Nanobody variants against a Facklamia DUF1659 protein

The target is a DUF1659 domain-containing protein from Facklamia.

Target sequence: MSQKTFKSGRLSLKSLDPESKKTSSVSLNGLTETATVDQVQGVKAAIDNLLDIPSQTVEGVYTYQFN

Starting nanobody, numbered sequentially along the chain: EVQLVESGGGLVQPGGSLRLSCAASGFTPGRVIYGWFRQAPGQEREFVAAILWKSGKTDYSDSAEGRFTISRDNAKNTVYLQMNSLKPEDTGVYFCARLKIADPDGGSSVWGQGTQVTVSS

In silico complex, binder last:
């Protein structure tokens, strides 16, 4: 492969209701490779304030294309 | 399919006010969050404000708290950002986003194309 190309990033906030065992998620695309932990945690905090159950996990999902 | 169109940006003097609109085309059922983000040149997009569509519950960044108000008009399927006491630091492109809350995955967010806000004396 001649190069690795960043295609996209997605922030995923995941919640588990401990009683019902149901999961839910909120996703935000447009996550860049240069986003910091502080920036991610700030977005997580803002979204969590609106959720019935705050997210327990925050993940970055990145997609690369190999050409 | 939902498309978001922002409007209401412009040039304003420090201390001034602007009202941004985000018109959502298409039906948006269920549990969704609308948010405003802004981006200055060379910077990452920064969270400004969010609203949970059904309840109207809101949250704000520290920089927006007390100066900006997010609201919605259910009949017009539109989200607003009232910006008061504007400062040069508020300059940037303002984007509207829709985030769907789903089990197990909400899918990708939807973004508008942005509206420019310039605060300059």
């Amino acid at each position: 492969m001649s190069q690795k190309t960043f295609k996209s990033g997605r922030l995923s906030l995941k919640s588990l209701d401990p009683e019902s065992k149901k999961t839910s998620s909120v996703s935000l695309n447009g996550l860049t490779e240069t986003a910091t932990v502080d920036q991610v945690q700030g977005v997580k905090a803002a979204i969590d304030n609106l959720l019935d159950i705050p997210s327990q996990t925050v993940e970055g999902v990145y997609t690369y294309q190999f050409n | 399919e939902v498309q978001l169109v922002e409007s209401g940006g412009g040039l304003v003097q420090p201390g001034g006010s602007l009202r941004l609109s985000c018109a959502a085309s298409g039906f948006t059922p269920g549990r969704v969050i609308y948010g405003w983000f802004r981006q200055a040149p060379g910077q990452e997009r920064e969270f400004v404000a969010a609203i949970l569509w059904k309840s109207g519950k809101t949250d704000y960044s520290d920089s927006a708290e007390g100066r900006f108000t997010i609201s919605r008009d259910n009949a017009k399927n539109t989200v607003y950002l009232q910006m008061n006491s504007l400062k040069p630091e508020d300059t940037g492109v303002y984007f509207c986003a829709r985030l769907k809350i789903a089990d197990p995955d909400g899918g990708s967010s939807v973004w508008g194309q942005g509206t420019q806000v310039t605060v300059s004396s």

All structures and effects here come from comparing computed models, and none is measured.

Q: In the starting nanobody, the first template, CDR2 L52 grazes target L50, while CDR3 S109 packs against target L28 and hydrogen-bonds to N29. How does L52I/S109G change predicted affinity?

A: Predicted affinity falls sharply, and no reliable pose emerges. Losing the serine hydroxyl that bonds to N29 may be responsible, though L52I could contribute.

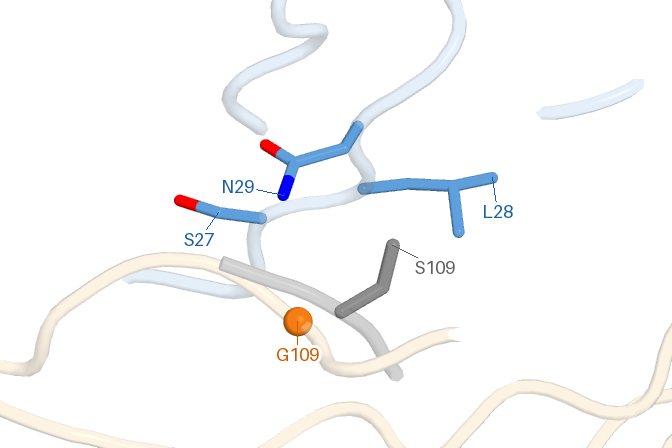
S109G by target S27, L28 and N29, with the old side chain gray, the new orange and the target blue. Throughout, dashed lines are the polar contacts of just the one model drawn; the discussion ignores those that don't recur across predictions.

Q: CDR3 L99 rests against target V26 and L28, and S109 holds target N29. What does L99S/S109Y do to binding strength?

A: Predicted strength decreases greatly, leaving the binder's placement uncertain. Serine probably covers the hydrophobic strand residues poorly, and tyrosine may crowd N29.

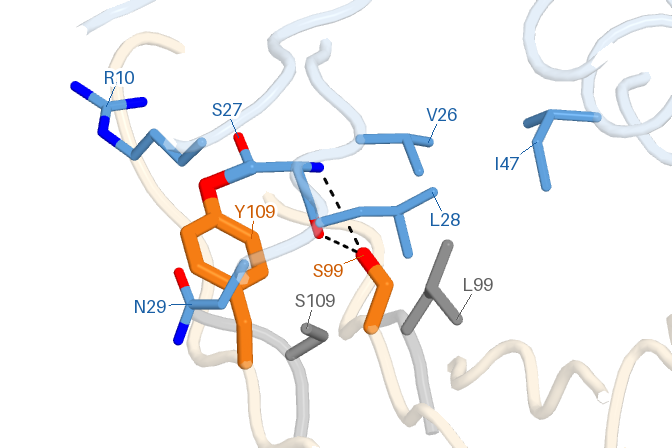
L99S/S109Y with target V26, L28, N29 and I47.

Q: CDR2 D59 hydrogen-bonds to target N49, and CDR3 D103 leans on target T23. Is D59N/D103Y a keep, a cut or indifferent?

A: Indifferent; modelled binding is about flat, so the template stays. N59 bonds instead to the backbone of target A46 and contacts N49 and L50, while Y103 still meets T23. The trade appears even.

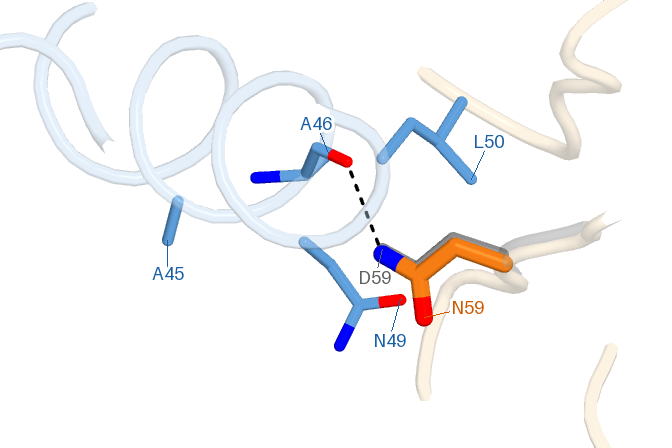
D59N beside target A46, N49 and L50.

Q: L99 covers target V26 and L28, and CDR3 A102 pairs backbone to backbone with target S25. What happens to predicted affinity with L99K/A102V?

A: Predicted affinity falls steeply, with no dependable pose. Burying lysine's charge among hydrophobic side chains is a likely cause, although valine's effect is not separated.

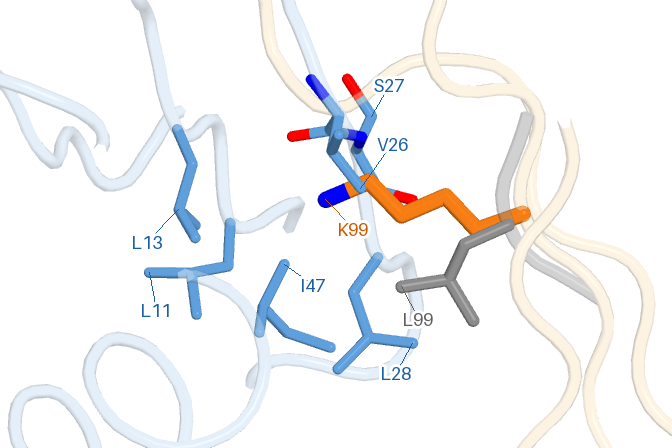
L99K laid onto the template's pose, near target V26, L28 and I47.

Q: CDR1 R31 forms a salt bridge with target D52, and D59 bonds to target N49. How does R31N/D59M affect binding strength?

A: Predicted strength is essentially unaffected. N31 makes no lasting contact, while M59 lies against A46, N49 and L50 of the target helix. Either the lost polar contacts matter little or the packing compensates.

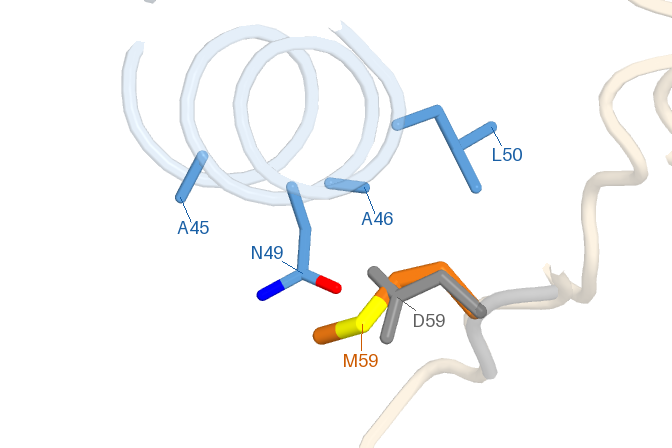
D59M beside target A46, N49 and L50.

Q: In CDR3, L99 contacts target V26 and L28, and the G107 backbone bonds to target S27. What is the call on L99M/G107S?

A: Keep; predicted binding improves, and this becomes the template. M99 retains both contacts and reaches target I47, while S107 only brushes S27. Binder D105 also gains a salt bridge to target R10 and a hydrogen bond to S12. Flexible methionine may fit the hydrophobic patch better, but neither substitution is tested alone.

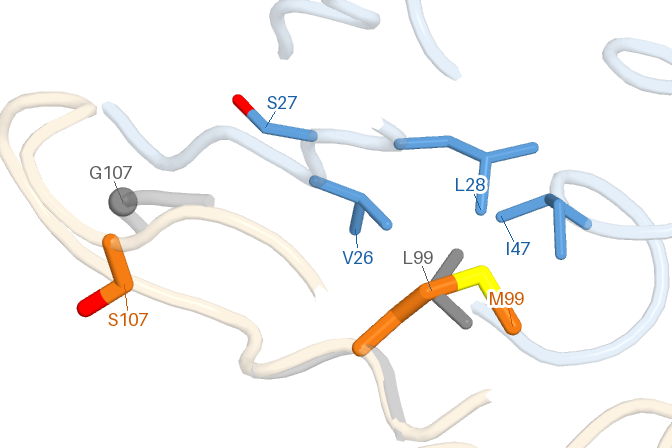
L99M/G107S with target V26, S27, L28 and I47.

Q: Binder D59 sits against target A46 and N49, and S109 bonds to target N29. How does predicted affinity respond to D59Y/S109E?

A: Predicted affinity falls a long way, and the complex cannot be modelled with confidence. Glutamate may be too long to reproduce serine's bonds, or tyrosine too bulky against the helix.

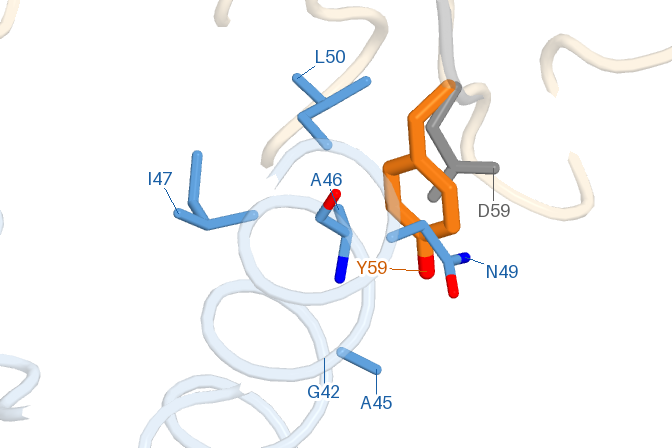
D59Y laid onto the template's pose, near target A46, N49 and L50.

Q: CDR3 P104 skims target S25, while D105 pairs with target R10 and bonds to S12 and S27. What is the impact of P104G/D105S on binding strength?

A: Predicted strength increases, giving a new template. The G104 backbone hydrogen-bonds to the backbones of target T23 and S25, although S105 gives up aspartate's bonds. Glycine has flexibility and an amide hydrogen that proline lacks, which probably lets the loop pair with the strand.

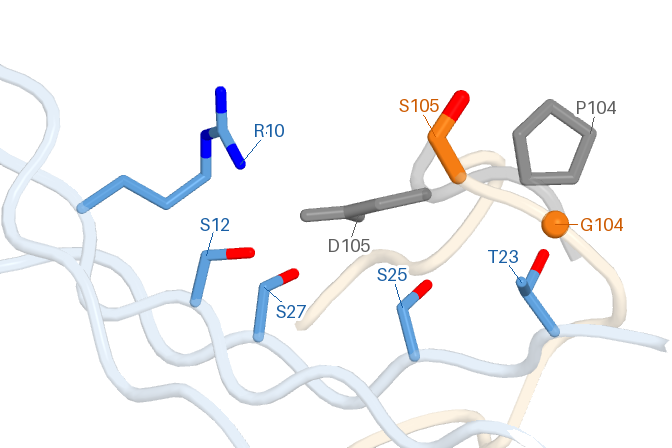
P104G/D105S with target R10, S12, T23 and S25.

Q: CDR2 A50 hardly reaches target L50, and CDR3 I101 nestles against target V26 and L51. For A50V/I101Y, keep, cut or indifferent?

A: Indifferent; predicted binding barely moves. V50 adds packing against target A46 and L50, and Y101 keeps isoleucine's partners. Binder G104 loses its backbone pairing with target S25, perhaps offsetting the gain.

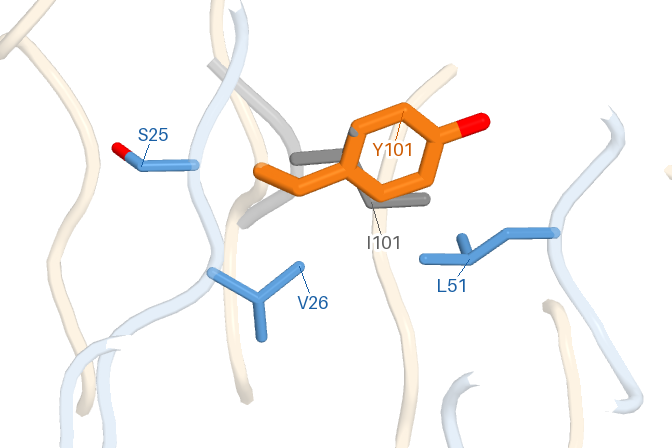
I101Y beside target S25, V26 and L51.

Q: Binder G104 pairs with target T23 and S25, and G106 lightly touches S25. What change in predicted affinity follows G104F/G106F?

A: Predicted affinity falls. F104 loses the backbone bonds and merely grazes T23, and F106 finds no stable partner. The loop may need glycine's freedom to lie along the strand.

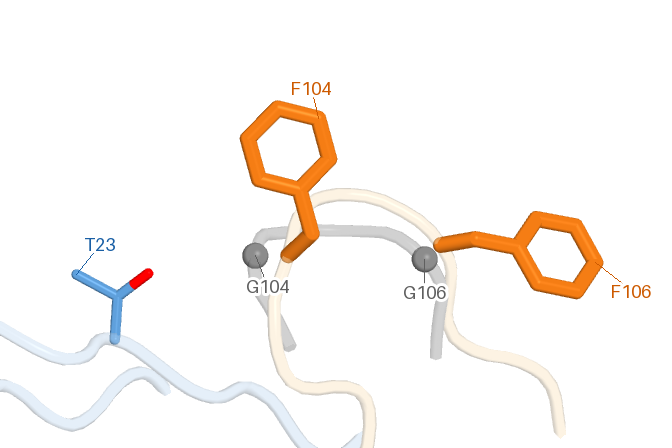
G104F/G106F with target T23.

Q: Binder I101 spans target V26 and L51, and the A102 backbone pairs with target S25. How does I101V/A102E alter binding strength?

A: Computed strength decreases. E102 preserves the backbone bond, but V101 misses L51, and binder S107 loses packing against the strand. Valine may be too short, though the added charge could also cost something.

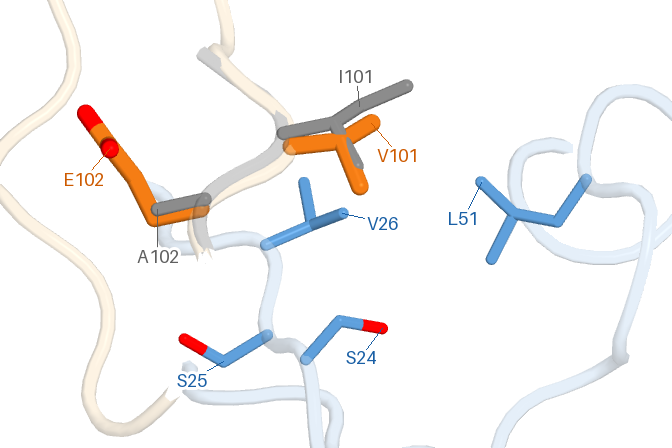
I101V/A102E with target S25, V26 and L51.

Q: CDR3 S105 and S108 make only glancing contact with target S25 and S27, respectively. Is S105D/S108Y worth keeping?

A: Indifferent; expected binding is roughly level. D105 forms a salt bridge with target K14 and Y108 stays peripheral, while binder S107 and S109 lose some hydrogen bonding. Restoring aspartate with so little effect suggests that the earlier P104G/D105S gain owes more to glycine.

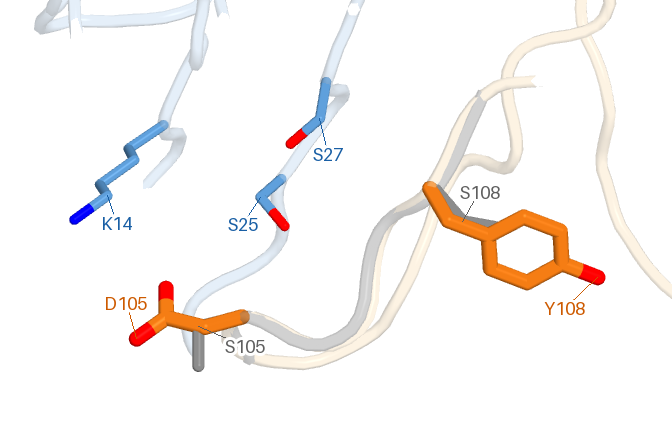
S105D/S108Y with target K14, S25 and S27.

Q: Binder A102 and G104 both pair with the backbone of target S25, and G104 with T23 too. Where does A102N/G104Q take predicted affinity?

A: Predicted affinity falls. N102 keeps its pairing, whereas Q104 retains a bond to S25 but no longer pairs with the target backbone. As with phenylalanine, a side chain at 104 seems to disfavor the loop's fit.

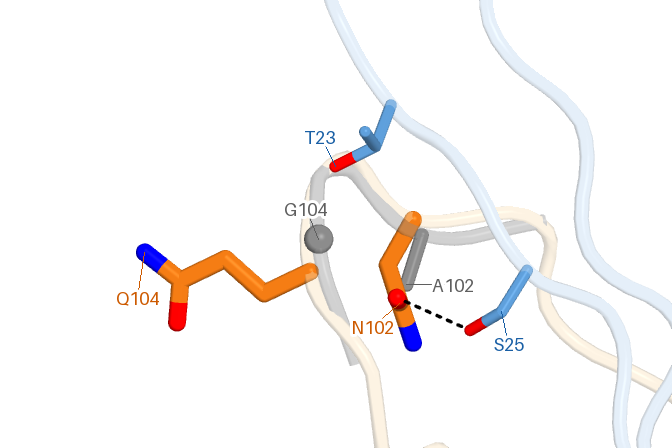
A102N/G104Q with target T23 and S25.

Q: CDR2 K57 bonds to the backbone of target N49 and lies against L50, which binder T58 just brushes. What does K57I/T58M mean for binding strength?

A: Predicted strength decreases. I57 still contacts L50, and M58 remains marginal. Isoleucine has no amino group to bond with the helix backbone, a plausible reason for the loss.

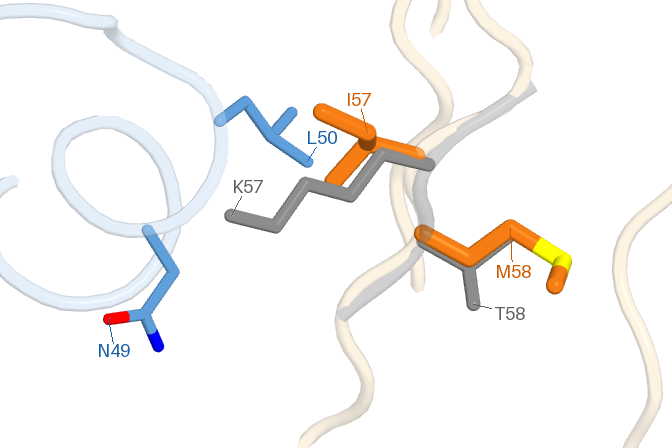
K57I/T58M with target N49 and L50.

Q: Binder L52 now rests on target L50, while S107 contacts target S25 and V26 and hydrogen-bonds to S27. Keep, cut or indifferent on L52V/S107T?

A: Cut; modelled binding worsens. V52 still meets L50, but T107 keeps only a faint touch on S27. Threonine's extra methyl may prevent a close approach to the strand, though the shorter valine may share the blame.

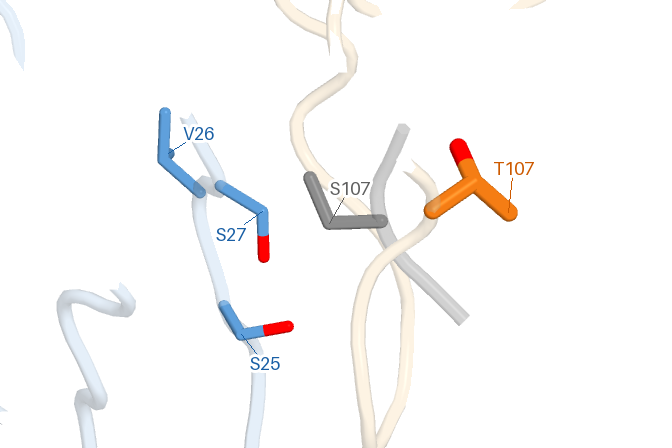
S107T beside target S25, V26 and S27.

Q: CDR3 A97 scarcely contacts target L28, and S109 engages target L28 and N29. How does A97W/S109Y shift predicted affinity?

A: Predicted affinity falls sharply, without a trustworthy pose. The large rings probably overcrowd the area around L28. Every variant replacing S109 fares this badly, though each carries another substitution.

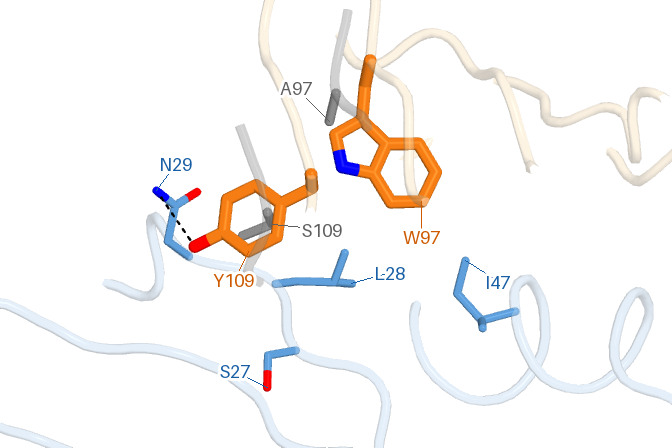
A97W/S109Y with target S27, L28, N29 and I47.

Q: Neither CDR1 V32 nor CDR2 K54 touches the target consistently. What is the effect of V32Y/K54S on binding strength?

A: Predicted strength increases, and this variant becomes the template. Y32 and S54 also lack lasting contacts. Binder D59 gains packing against target A46, but the contacts do not really explain the improvement.

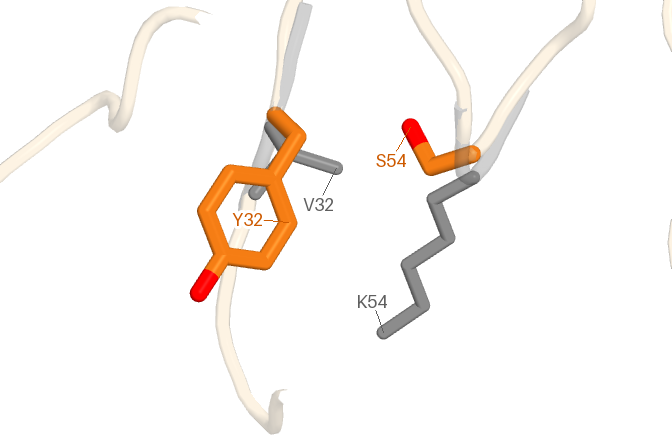
V32Y/K54S, with no target residue near enough to draw.

Q: CDR3 K100 grazes target S25 and V26, and I101 packs against target V26 and L51. What is the call on K100Q/I101R?

A: Cut; predicted binding worsens. Q100 gains a backbone bond with target S27, but R101 loses L51, and binder G104 releases target T23 and S25. Since the tyrosine variant is tolerated and the valine variant falls back, position 101 seems to need a largely hydrophobic side chain that reaches L51.

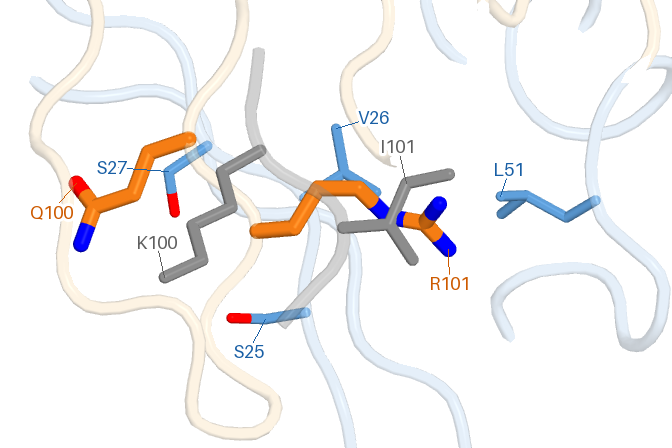
K100Q/I101R with target S25, V26, S27 and L51.

The best design carries V32Y/K54S/L99M/P104G/D105S/G107S. Its interface is confidently modelled, and it is predicted to bind far better than the start.

Final sequence: EVQLVESGGGLVQPGGSLRLSCAASGFTPGRYIYGWFRQAPGQEREFVAAILWSSGKTDYSDSAEGRFTISRDNAKNTVYLQMNSLKPEDTGVYFCARMKIADGSGSSSVWGQGTQVTVSS

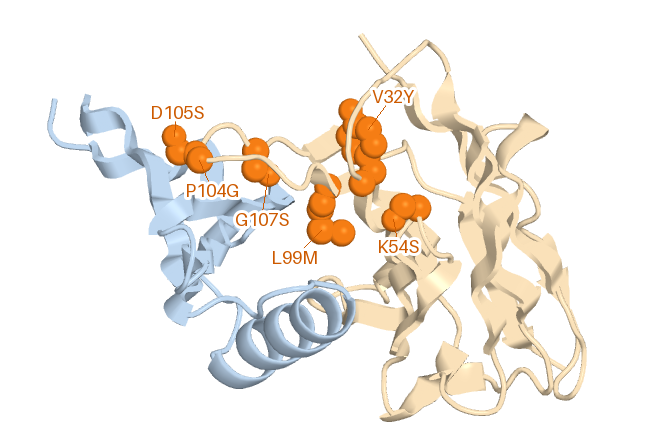
The final complex, with the target pale blue, the binder pale orange and side chains that differ from the start as orange spheres.

The predictions favor a binder that covers the target's hydrophobic patch and hydrogen-bonds along its strand. Binder M99 covers target V26, L28 and I47, and I101 reaches target L51. Framework F37 and W111 also meet target L28, while E44 bonds to target T32 and T34. Along target T23 to N29, small binder residues are favored: glycine at 104 for backbone pairing, alongside that of A102, and serines at 107 and 109 for close hydrogen bonds. At the target helix, the models favor hydrophobic L52 and a K57 that both packs and donates a hydrogen bond, while position 59 accepts aspartate, asparagine or methionine.

With the caution that all substitutions come in pairs, the predictions argue against small polar or charged residues at binder position 99, short or charged ones at 101, larger residues at 104 or 107, and replacing S109. Peripheral salt bridges appear to count for less than this packing and strand pairing.